The target is a pyridoxamine 5'-phosphate oxidase family protein from Actinomycetota.

Target sequence: MTDLDQQARDVLDSVRYVVLATLDEDGRPRTSPVYFTPDRYARLYWVSHPDTHHCANLRRDARASGVVFDSTRPPGQGEAVYVTGTAREVGAAELDAHVPVAFDPARGARRFEPEELSGDADLRLWVLELEDVEVHVPAGHPELGTGRDRRVPVDPRV

Starting minibinder sequence: MKVTRSLVREALNAAPGYEPEEILKMSKEEFKKYLIQAAIEMDASFLFFLLIEEKPEELLKIAREIAKEDQ

Here is the predicted structure of the unmutated complex.
């Protein structure tokens, strides 16, 4: 009973950090870990200071990818989730629509109020709208294995 | 969410130029700025950044306890 959509949902629910990939000004790739909240597996939210490199990169080029995985799993037992999408800062006028779903107390984050994410506040809300999601299927997977590792497209949205 | 000693140690480890004597002198607002600067330098968004907005006094109290031990 293998449900790769549900595998992706389970990983996104259990792992707290996504490693984002963004592009520096000269095209050099950069990785940045961010503590995220998924919203119906259609998008990932996080909070960052606008002076971080990943924010500057995303203002210049909104394309991002990321990986979510538990690095403590034994080799060959990974269940990585790969995401690709378009990121943006959530503007002050939009915050009332986003803050109710951008924070999940079960993940340890309290709901921020719009004033904490705009104006003179230090931090801003960001969203990655997911366009592609893939899961790792190990070479030895008992049902789906083909003798090589694969990244298989999924649609975890609910 | 529970503020743990290990979480606060993680925050202090991420911060550049950790000096116990300076932590002991910081106000709540200075400590917030200190951790925000760590996030900028690490190019990251860690759980402790959310906690500084929620429980800044509790984080600072534990940070001071750690700093006293590190002296």
């Amino acid at each position: 009973m293998t449900d790769l959509d549900q595998q992706a949902r389970d990983v996104l629910d259990s792992v707290r950090y996504v490693v984002l990939a963004t592009l520096d000004e000269d095209g050099r790739p950069r990785t940045s870990p961010v503590y995220f909240t998924p919203d119906r597996y259609a998008r990932l939210y996080w909070v960052s200071h606008p002076d971080t490199h990943h924010c500057a990169n995303l203002r210049r080029d909104a394309r991002a990818s990321g990986v979510v995985f538990d690095s403590t799993r034994p080799p060959g037992q990974g269940e990585a989730v790969y995401v690709t999408g378009t990121a943006r800062e959530v503007g002050a006028a939009e915050l009332d629509a986003h803050v109710p779903v951008a924070f999940d107390p079960a993940r340890g984050a309290r709901r921020f109020e719009p004033e904490e994410l705009s104006g003179d506040a230090d931090l801003r809300l960001w969203v990655l709208e997911l366009e592609d999601v893939e899961v790792h299927v190990p070479a030895g997977h008992p049902e789906l294995g083909t003798g090589r590792d694969r990244r298989v497209p999924v649609d975890p949205r609910v | 969410m529970k503020v743990t000693r290990s979480l606060v140690r993680e925050a202090l480890n991420a911060a550049p130029g950790y000096e116990p004597e300076e932590i002991l002198k910081m106000s709540k607002e200075e400590f917030k700025k200190y951790l925000i600067q760590a996030a900028i330098e690490m190019d990251a968004s860690f759980l402790f950044f959310l906690l500084i907005e929620e429980k800044p006094e509790e984080l600072l109290k534990i940070a001071r306890e750690i700093a006293k031990e590190d002296q």

All structures and binding outcomes described here are computed predictions, and none has been measured in an experiment.

Trial 1 makes the replacement E54A in helix 4 of the binder, and predicted binding is essentially unchanged. Glu54 only grazes the target's Gly108 and Arg110, so shortening it and removing its charge probably gives up little. The alanine variant cannot be placed reliably on the target. The starting design remains the incumbent, the best design so far and the one on which each replacement is made.

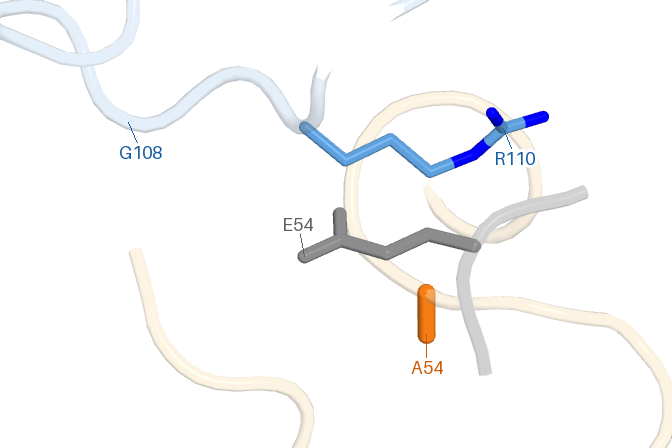
E54A is shown beside target Gly108 and Arg110, with the old side chain in gray, the new one in orange and target residues in blue. Each close-up shows one of several predicted models, with close polar atoms joined by dashes; the description keeps to bonds found in a majority of the models.

In trial 2, E54Y leaves predicted binding about the same. Tyr54 merely brushes the target's Arg110, but the binder shifts. Its Ile36 gains contact with target Leu123, and its Phe48 with target Ser48 and His49. Meanwhile, binder Met1 leaves target Gly108, and binder Ser45 loses hydrogen bonds to the target backbone at Tyr35 and Val47. These gains and losses may cancel, and the incumbent stays.

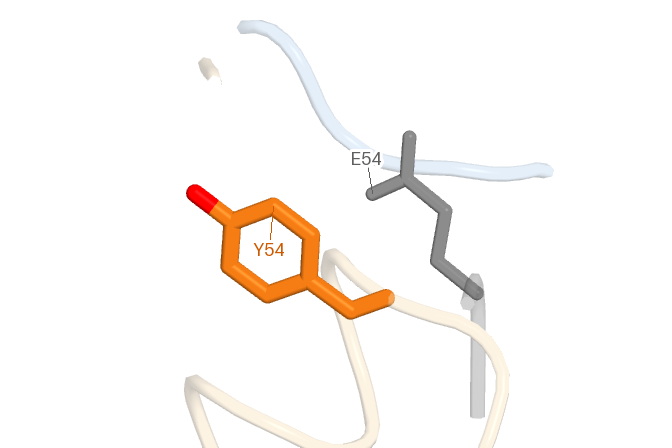
E54Y is shown with the old binder superimposed on the new pose.

Trial 3 reverses a charge in helix 4 with E53R and is computed to be neutral. Glu53 rests against the target's Phe112, near the like charge of Glu116. Arg53 has neither interaction and only skims target Gly108 and Arg110. The pose shifts, bringing binder Phe48 against target Ser48 and His49, separating binder Ala44 from target Pro33 and rearranging the hydrogen bonds of binder Ser45. Any relief of repulsion may be offset by lost packing, and Glu53 is retained.

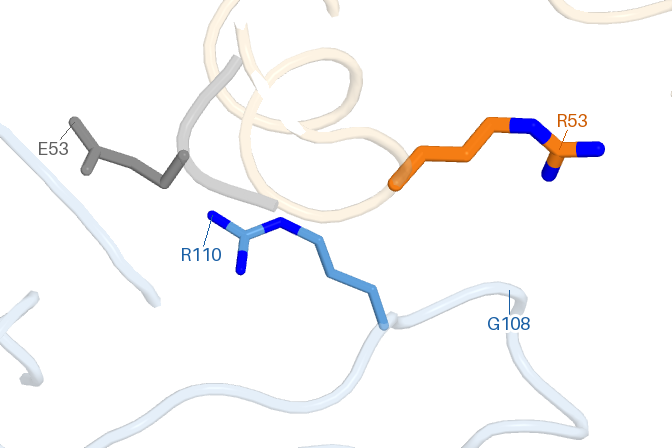
E53R is shown near target Gly108 and Arg110, with the old binder superimposed on the new pose.

Predicted binding is about unchanged by E54I in trial 4. A branched hydrophobic side chain replaces a glutamate that hardly reaches the target's Gly108 and Arg110, and the variant's position is uncertain. As with alanine and tyrosine, the result suggests that the negative charge is dispensable here. The replacement is not kept.

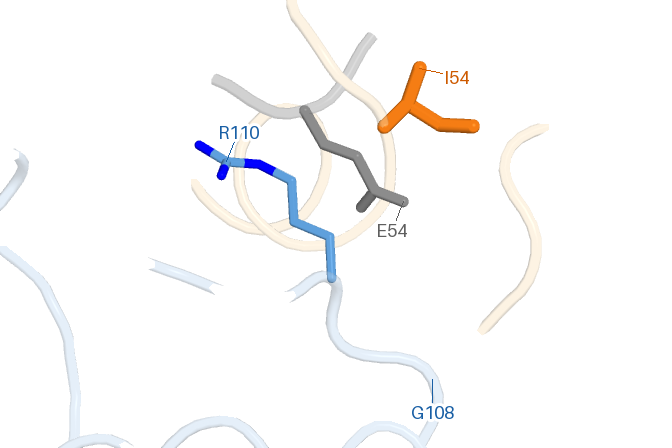
E54I is shown with target Gly108 and Arg110.

Trial 5, D43Q, is predicted to weaken binding. Asp43, in the binder loop between helices 3 and 4, forms a salt bridge with the target's Arg30. It also hydrogen-bonds to target Ser32 and His54 and to the backbone of His53 and His54. No dependable pose emerges for the variant, but glutamine is neutral and one carbon longer, so it would forfeit the salt bridge and probably misalign the hydrogen bonds. Asp43 stays.

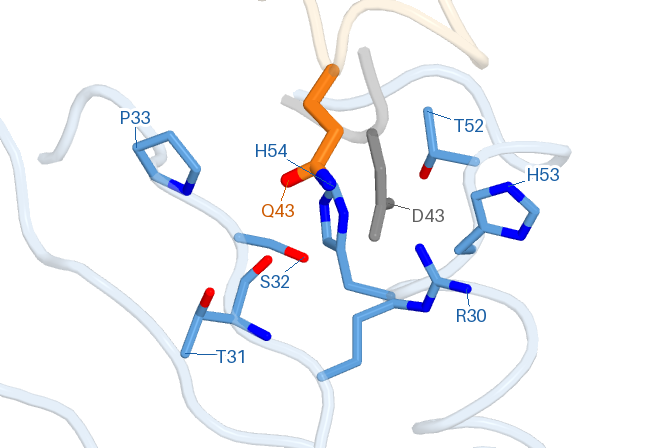
D43Q is shown among target Arg30, Ser32, His53, His54 and their neighbors.

Trial 6 places I40R in helix 3, a replacement computed to be unfavorable. Ile40 lies against His49 and Asp51 in a target loop. Arginine could in principle pair with that aspartate, but the modelled complex is too uncertain to show such a pairing. A long, flexible side chain may be a poor substitute for the compact packing of isoleucine, which is retained.

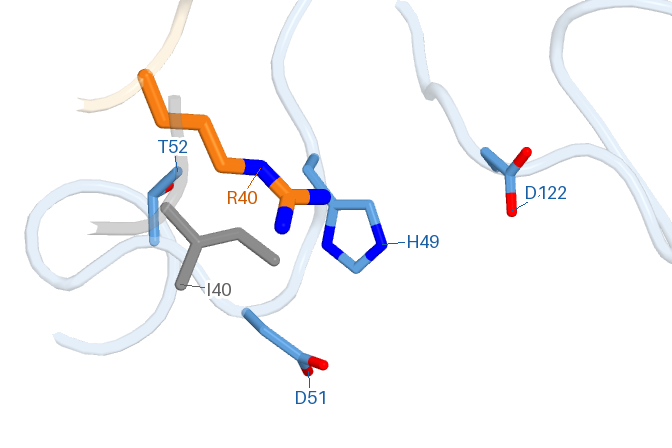
I40R is superimposed on the earlier pose, beside target His49, Asp51, Thr52 and Asp122.

In trial 7, A44Y is predicted to destabilize the complex. Ala44 follows Asp43 in the binder loop and sits against the target's Pro33. The variant has no well-defined placement. A plausible inference is that an aromatic ring does not fit where a methyl group did and disturbs the adjacent polar contacts. The incumbent keeps alanine.

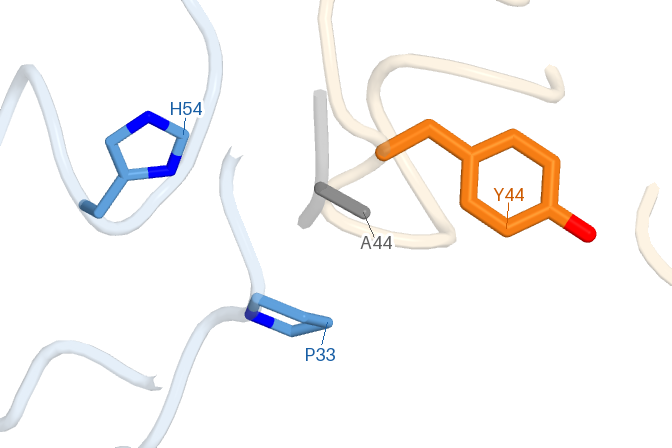
A44Y is shown with target Pro33 and His54.

Predicted binding is reduced by E54Q in trial 8. The marginal contacts of Glu54 with the target's Gly108 and Arg110 do not explain this, and those of Gln54 cannot be assigned. Loss of charge is not a sufficient reason either, since alanine, tyrosine and isoleucine are tolerated. Glu54 remains.

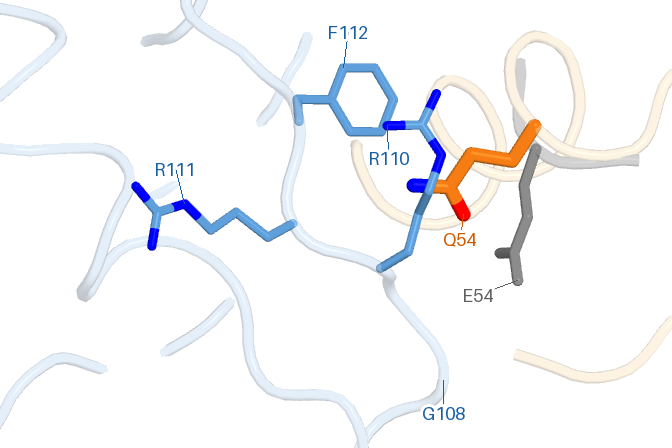
E54Q is superimposed on the earlier pose, near target Gly108, Arg110, Arg111 and Phe112.

Trial 9, I36Y, has no appreciable effect on predicted binding. Ile36, in helix 3, leans on the target's His49 and Asp122. A larger aromatic side chain appears acceptable in this design, although the pose is too doubtful to say what Tyr36 touches. The starting design is still the incumbent.

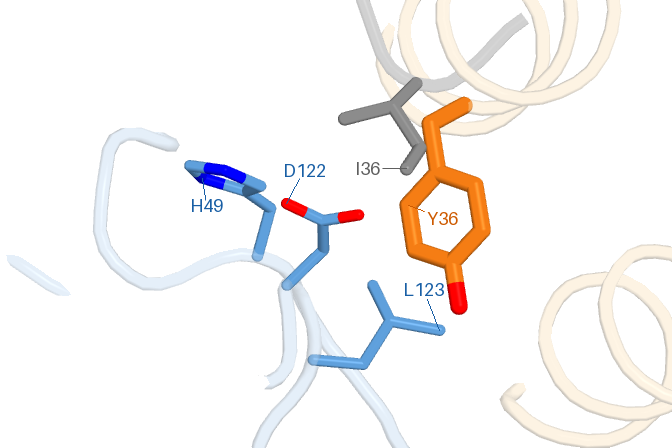
I36Y is superimposed on the earlier pose, beside target His49, Asp122 and Leu123.

Trial 10 introduces L50M in helix 4 and is predicted to strengthen binding greatly. Leu50 contacts the target's Tyr35, Ala109 and Phe112, whereas Met50 lies against Arg110 and Phe112. The binder moves, so that its Glu41 backbone hydrogen-bonds to target His53 and its Phe46 meets target Val47 and Phe112. In exchange, binder Ile36 draws back from target His49 and Asp122, and binder Met1 leaves target Gly108.

Methionine is unbranched and flexible, and its sulfur interacts well with aromatic rings. It may let the binder settle into a better overall fit, in which case the benefit extends beyond its own contacts. The L50M variant becomes the incumbent.

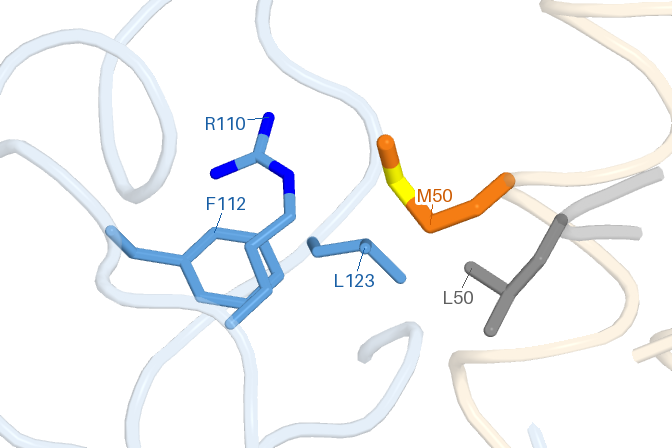
L50M is shown with target Arg110, Phe112 and Leu123, with the old binder superimposed on the new pose.

In trial 11, I36W is computed to be strongly unfavorable. Ile36 now makes only glancing contact with the target's His49 and Asp122, so lost packing is an unlikely cause. The large, rigid indole may obstruct the approach of helix 3, though there is no reliable pose to confirm it. The tyrosine tolerated earlier is smaller and was tested before the binder shifted. Tryptophan is rejected.

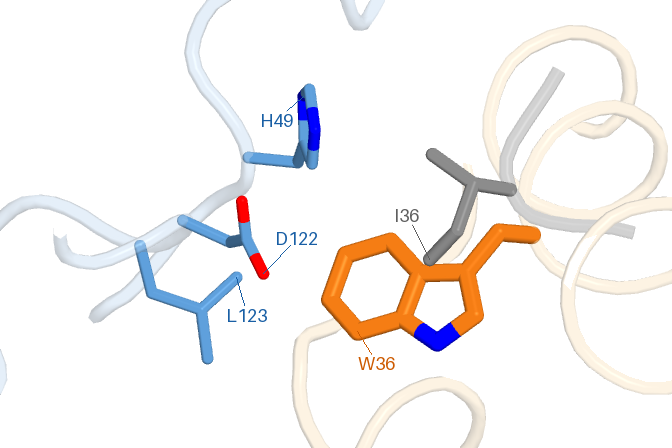
I36W is shown with target His49, Asp122 and Leu123.

Predicted binding is sharply reduced by I40T in trial 12. Threonine keeps the branching of isoleucine but offers less nonpolar surface to the target's His49 and Asp51, and the variant's placement is unresolved. Together with I40R, this suggests that the site depends on hydrophobic packing, even though both target residues are polar. Ile40 is kept.

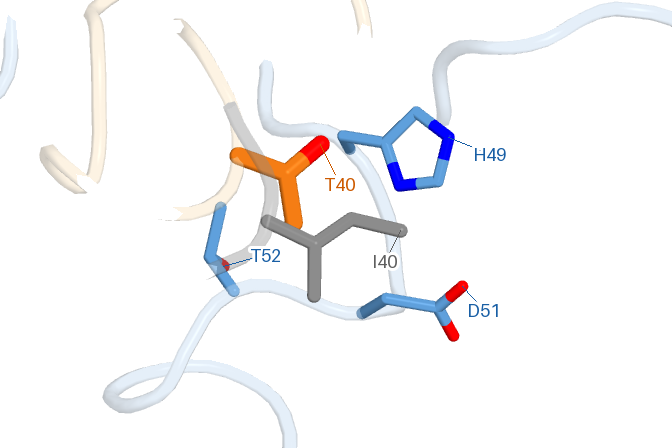
I40T is shown with target His49, Asp51 and Thr52.

Trial 13, F46A, is predicted to stabilize the complex. At the start of helix 4, Phe46 contacts the target's Val47, Phe112 and Leu123. Ala46 still reaches Val47 and Leu123 but gives up Phe112, so the contacts alone do not account for the gain. Alanine favors helices, and its methyl group may be enough for this hydrophobic patch. The new incumbent carries both F46A and L50M.

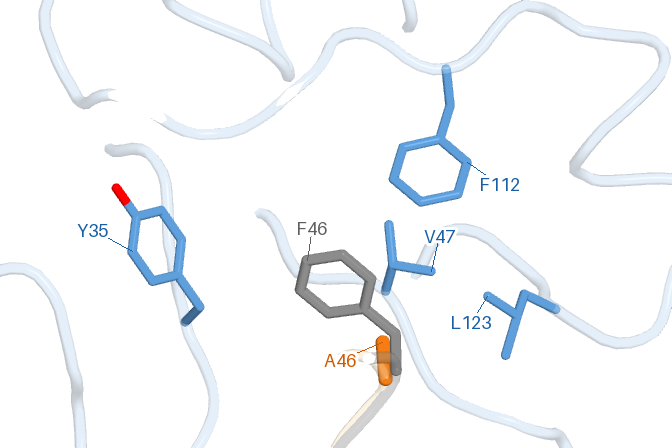
F46A is shown with target Tyr35, Val47, Phe112 and Leu123.

With A46Y in trial 14, predicted binding stays about level. Tyr46 keeps the contacts of alanine with the target's Val47 and Leu123 and adds Phe112, while binder Met50 gains contact with target Leu123. The site evidently has room for a ring, so simple crowding is unlikely to explain why alanine outperforms phenylalanine. The extra packing brings no clear advantage, and Ala46 stays.

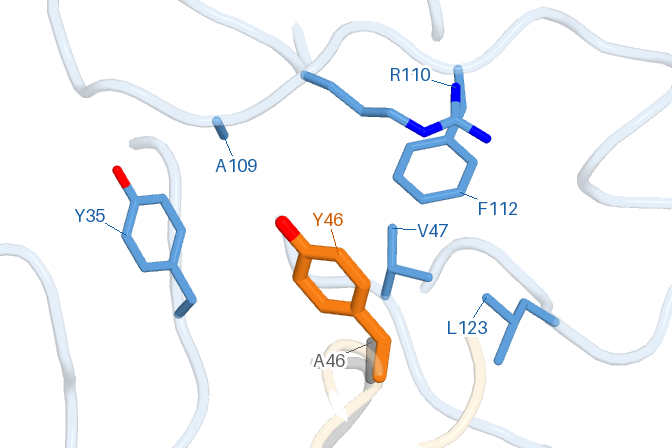
A46Y is shown with target Tyr35, Val47, Ala109, Arg110, Phe112 and Leu123.

Trial 15 makes the replacement I36K, and predicted binding is improved. Where Ile36 scarcely reaches the target's His49 and Asp122, Lys36 lies along Asp122 and forms a salt bridge with it. The length and positive charge of lysine appear well matched to this acidic loop residue. Binder Glu53 also ends up near the same aspartate, but the salt bridge seems to outweigh any repulsion. I36K joins F46A and L50M in the incumbent.

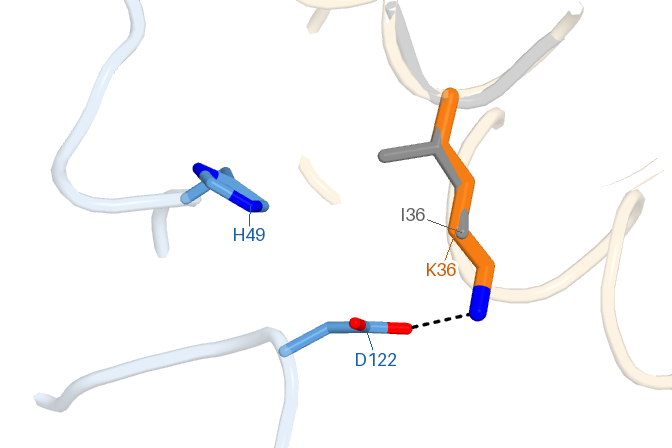
I36K is shown with target His49 and Asp122.

In trial 16, K36P is predicted to weaken binding severely. The salt bridge to the target's Asp122 disappears, and Pro36 makes no persistent contact with the target. Proline also lacks a backbone amide hydrogen and may distort helix 3, which carries Ile40 and leads into the Asp43 loop. Added contact between binder Met50 and target Arg110 does not compensate, and Lys36 is retained.

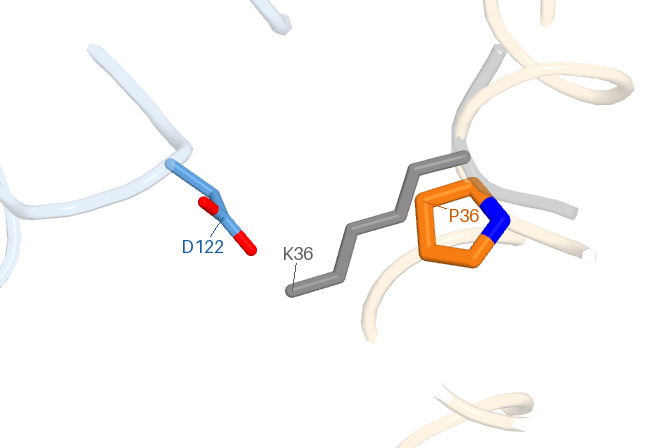
K36P is shown with target Asp122.

Trial 17, F49S in helix 4, is computed to be highly unfavorable. In the incumbent, the binder's Phe49 nestles against the target's His49, Thr52 and Leu123. The serine variant cannot be positioned with confidence, but so small and polar a side chain would presumably leave that surface uncovered. The incumbent is unchanged.

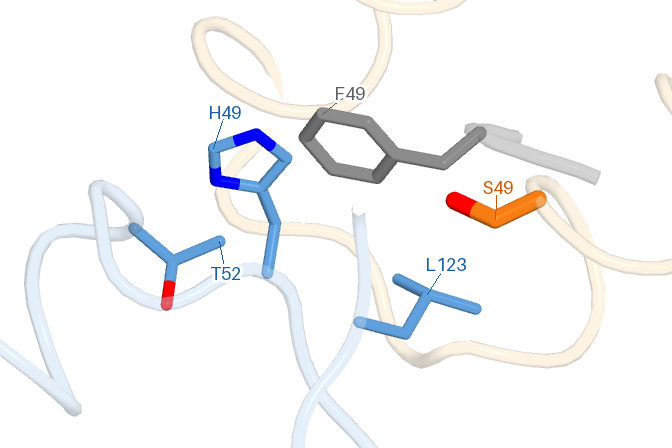
F49S is shown with target His49, Thr52 and Leu123.

In trial 18, F49Y is predicted to destabilize the complex markedly. Tyr49 keeps contact with the target's His49 and Leu123 but loses Thr52. Elsewhere, binder Met50 gains contact with target Arg110, while binder Asp43 loses its salt bridge to target Arg30. The added hydroxyl may fit poorly and displace the binder enough to disturb that charge pair. Phe49 stays, and both replacements here point to a need for a nonpolar ring.

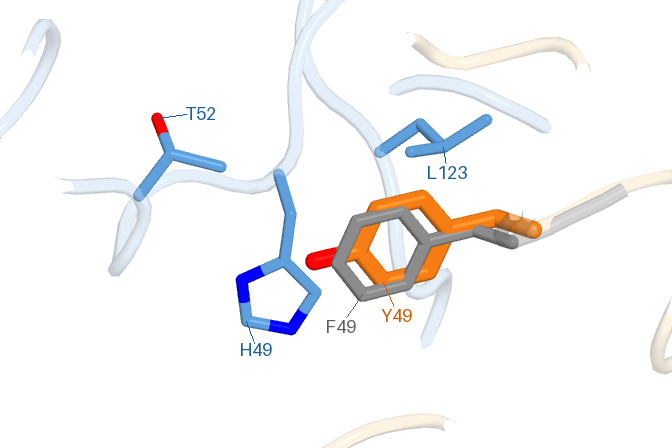
F49Y is shown with target His49, Thr52 and Leu123.

Predicted binding is effectively unchanged by A46M in trial 19. Met46 keeps contact with the target's Val47 and exchanges Leu123 for Tyr35 and Phe112. Alanine, tyrosine and methionine thus perform similarly despite their different sizes, and the poorer result with phenylalanine remains unexplained. The incumbent keeps Ala46.

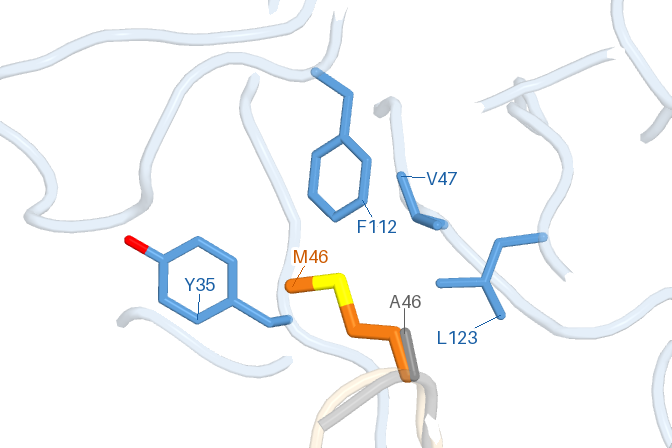
A46M is shown with target Tyr35, Val47, Phe112 and Leu123.

The best design overall carries I36K, F46A and L50M. It is predicted to bind far more strongly than the starting design, and its interface is modelled with confidence.

Final sequence: MKVTRSLVREALNAAPGYEPEEILKMSKEEFKKYLKQAAIEMDASALFFMLIEEKPEELLKIAREIAKEDQ

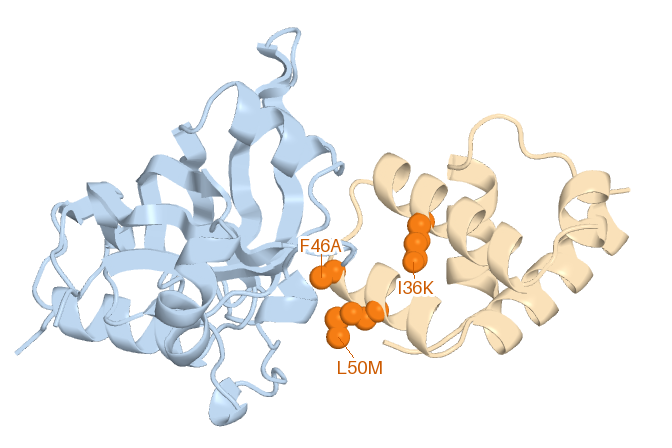
The final complex is shown with the target in pale blue, the binder in pale orange and the side chains from I36K, F46A and L50M as orange spheres.

Against this target, the predictions favor a binder with a short acidic side chain at position 43, where aspartate pairs with target Arg30 and hydrogen-bonds to Ser32, His53 and His54. They also favor nonpolar packing around the target's His49 loop, supplied by isoleucine at binder position 40 and phenylalanine at 49. Flexible methionine at 50, against target Phe112, gives the largest predicted gain, along with a shifted pose in which the binder's Glu41 backbone reaches target His53. Lysine at 36 adds a salt bridge to target Asp122.

Alanine is preferred to tyrosine at binder position 44 and suffices at 46, facing target Val47 and Leu123, where tyrosine and methionine do about as well. None of the replacements at binder positions 53 and 54 improves predicted binding. The predictions disfavor glutamine at 43 or 54, arginine at 40 and phenylalanine at 46. They weigh most heavily against tryptophan or proline at 36, threonine at 40, and serine or even the closely related tyrosine at 49.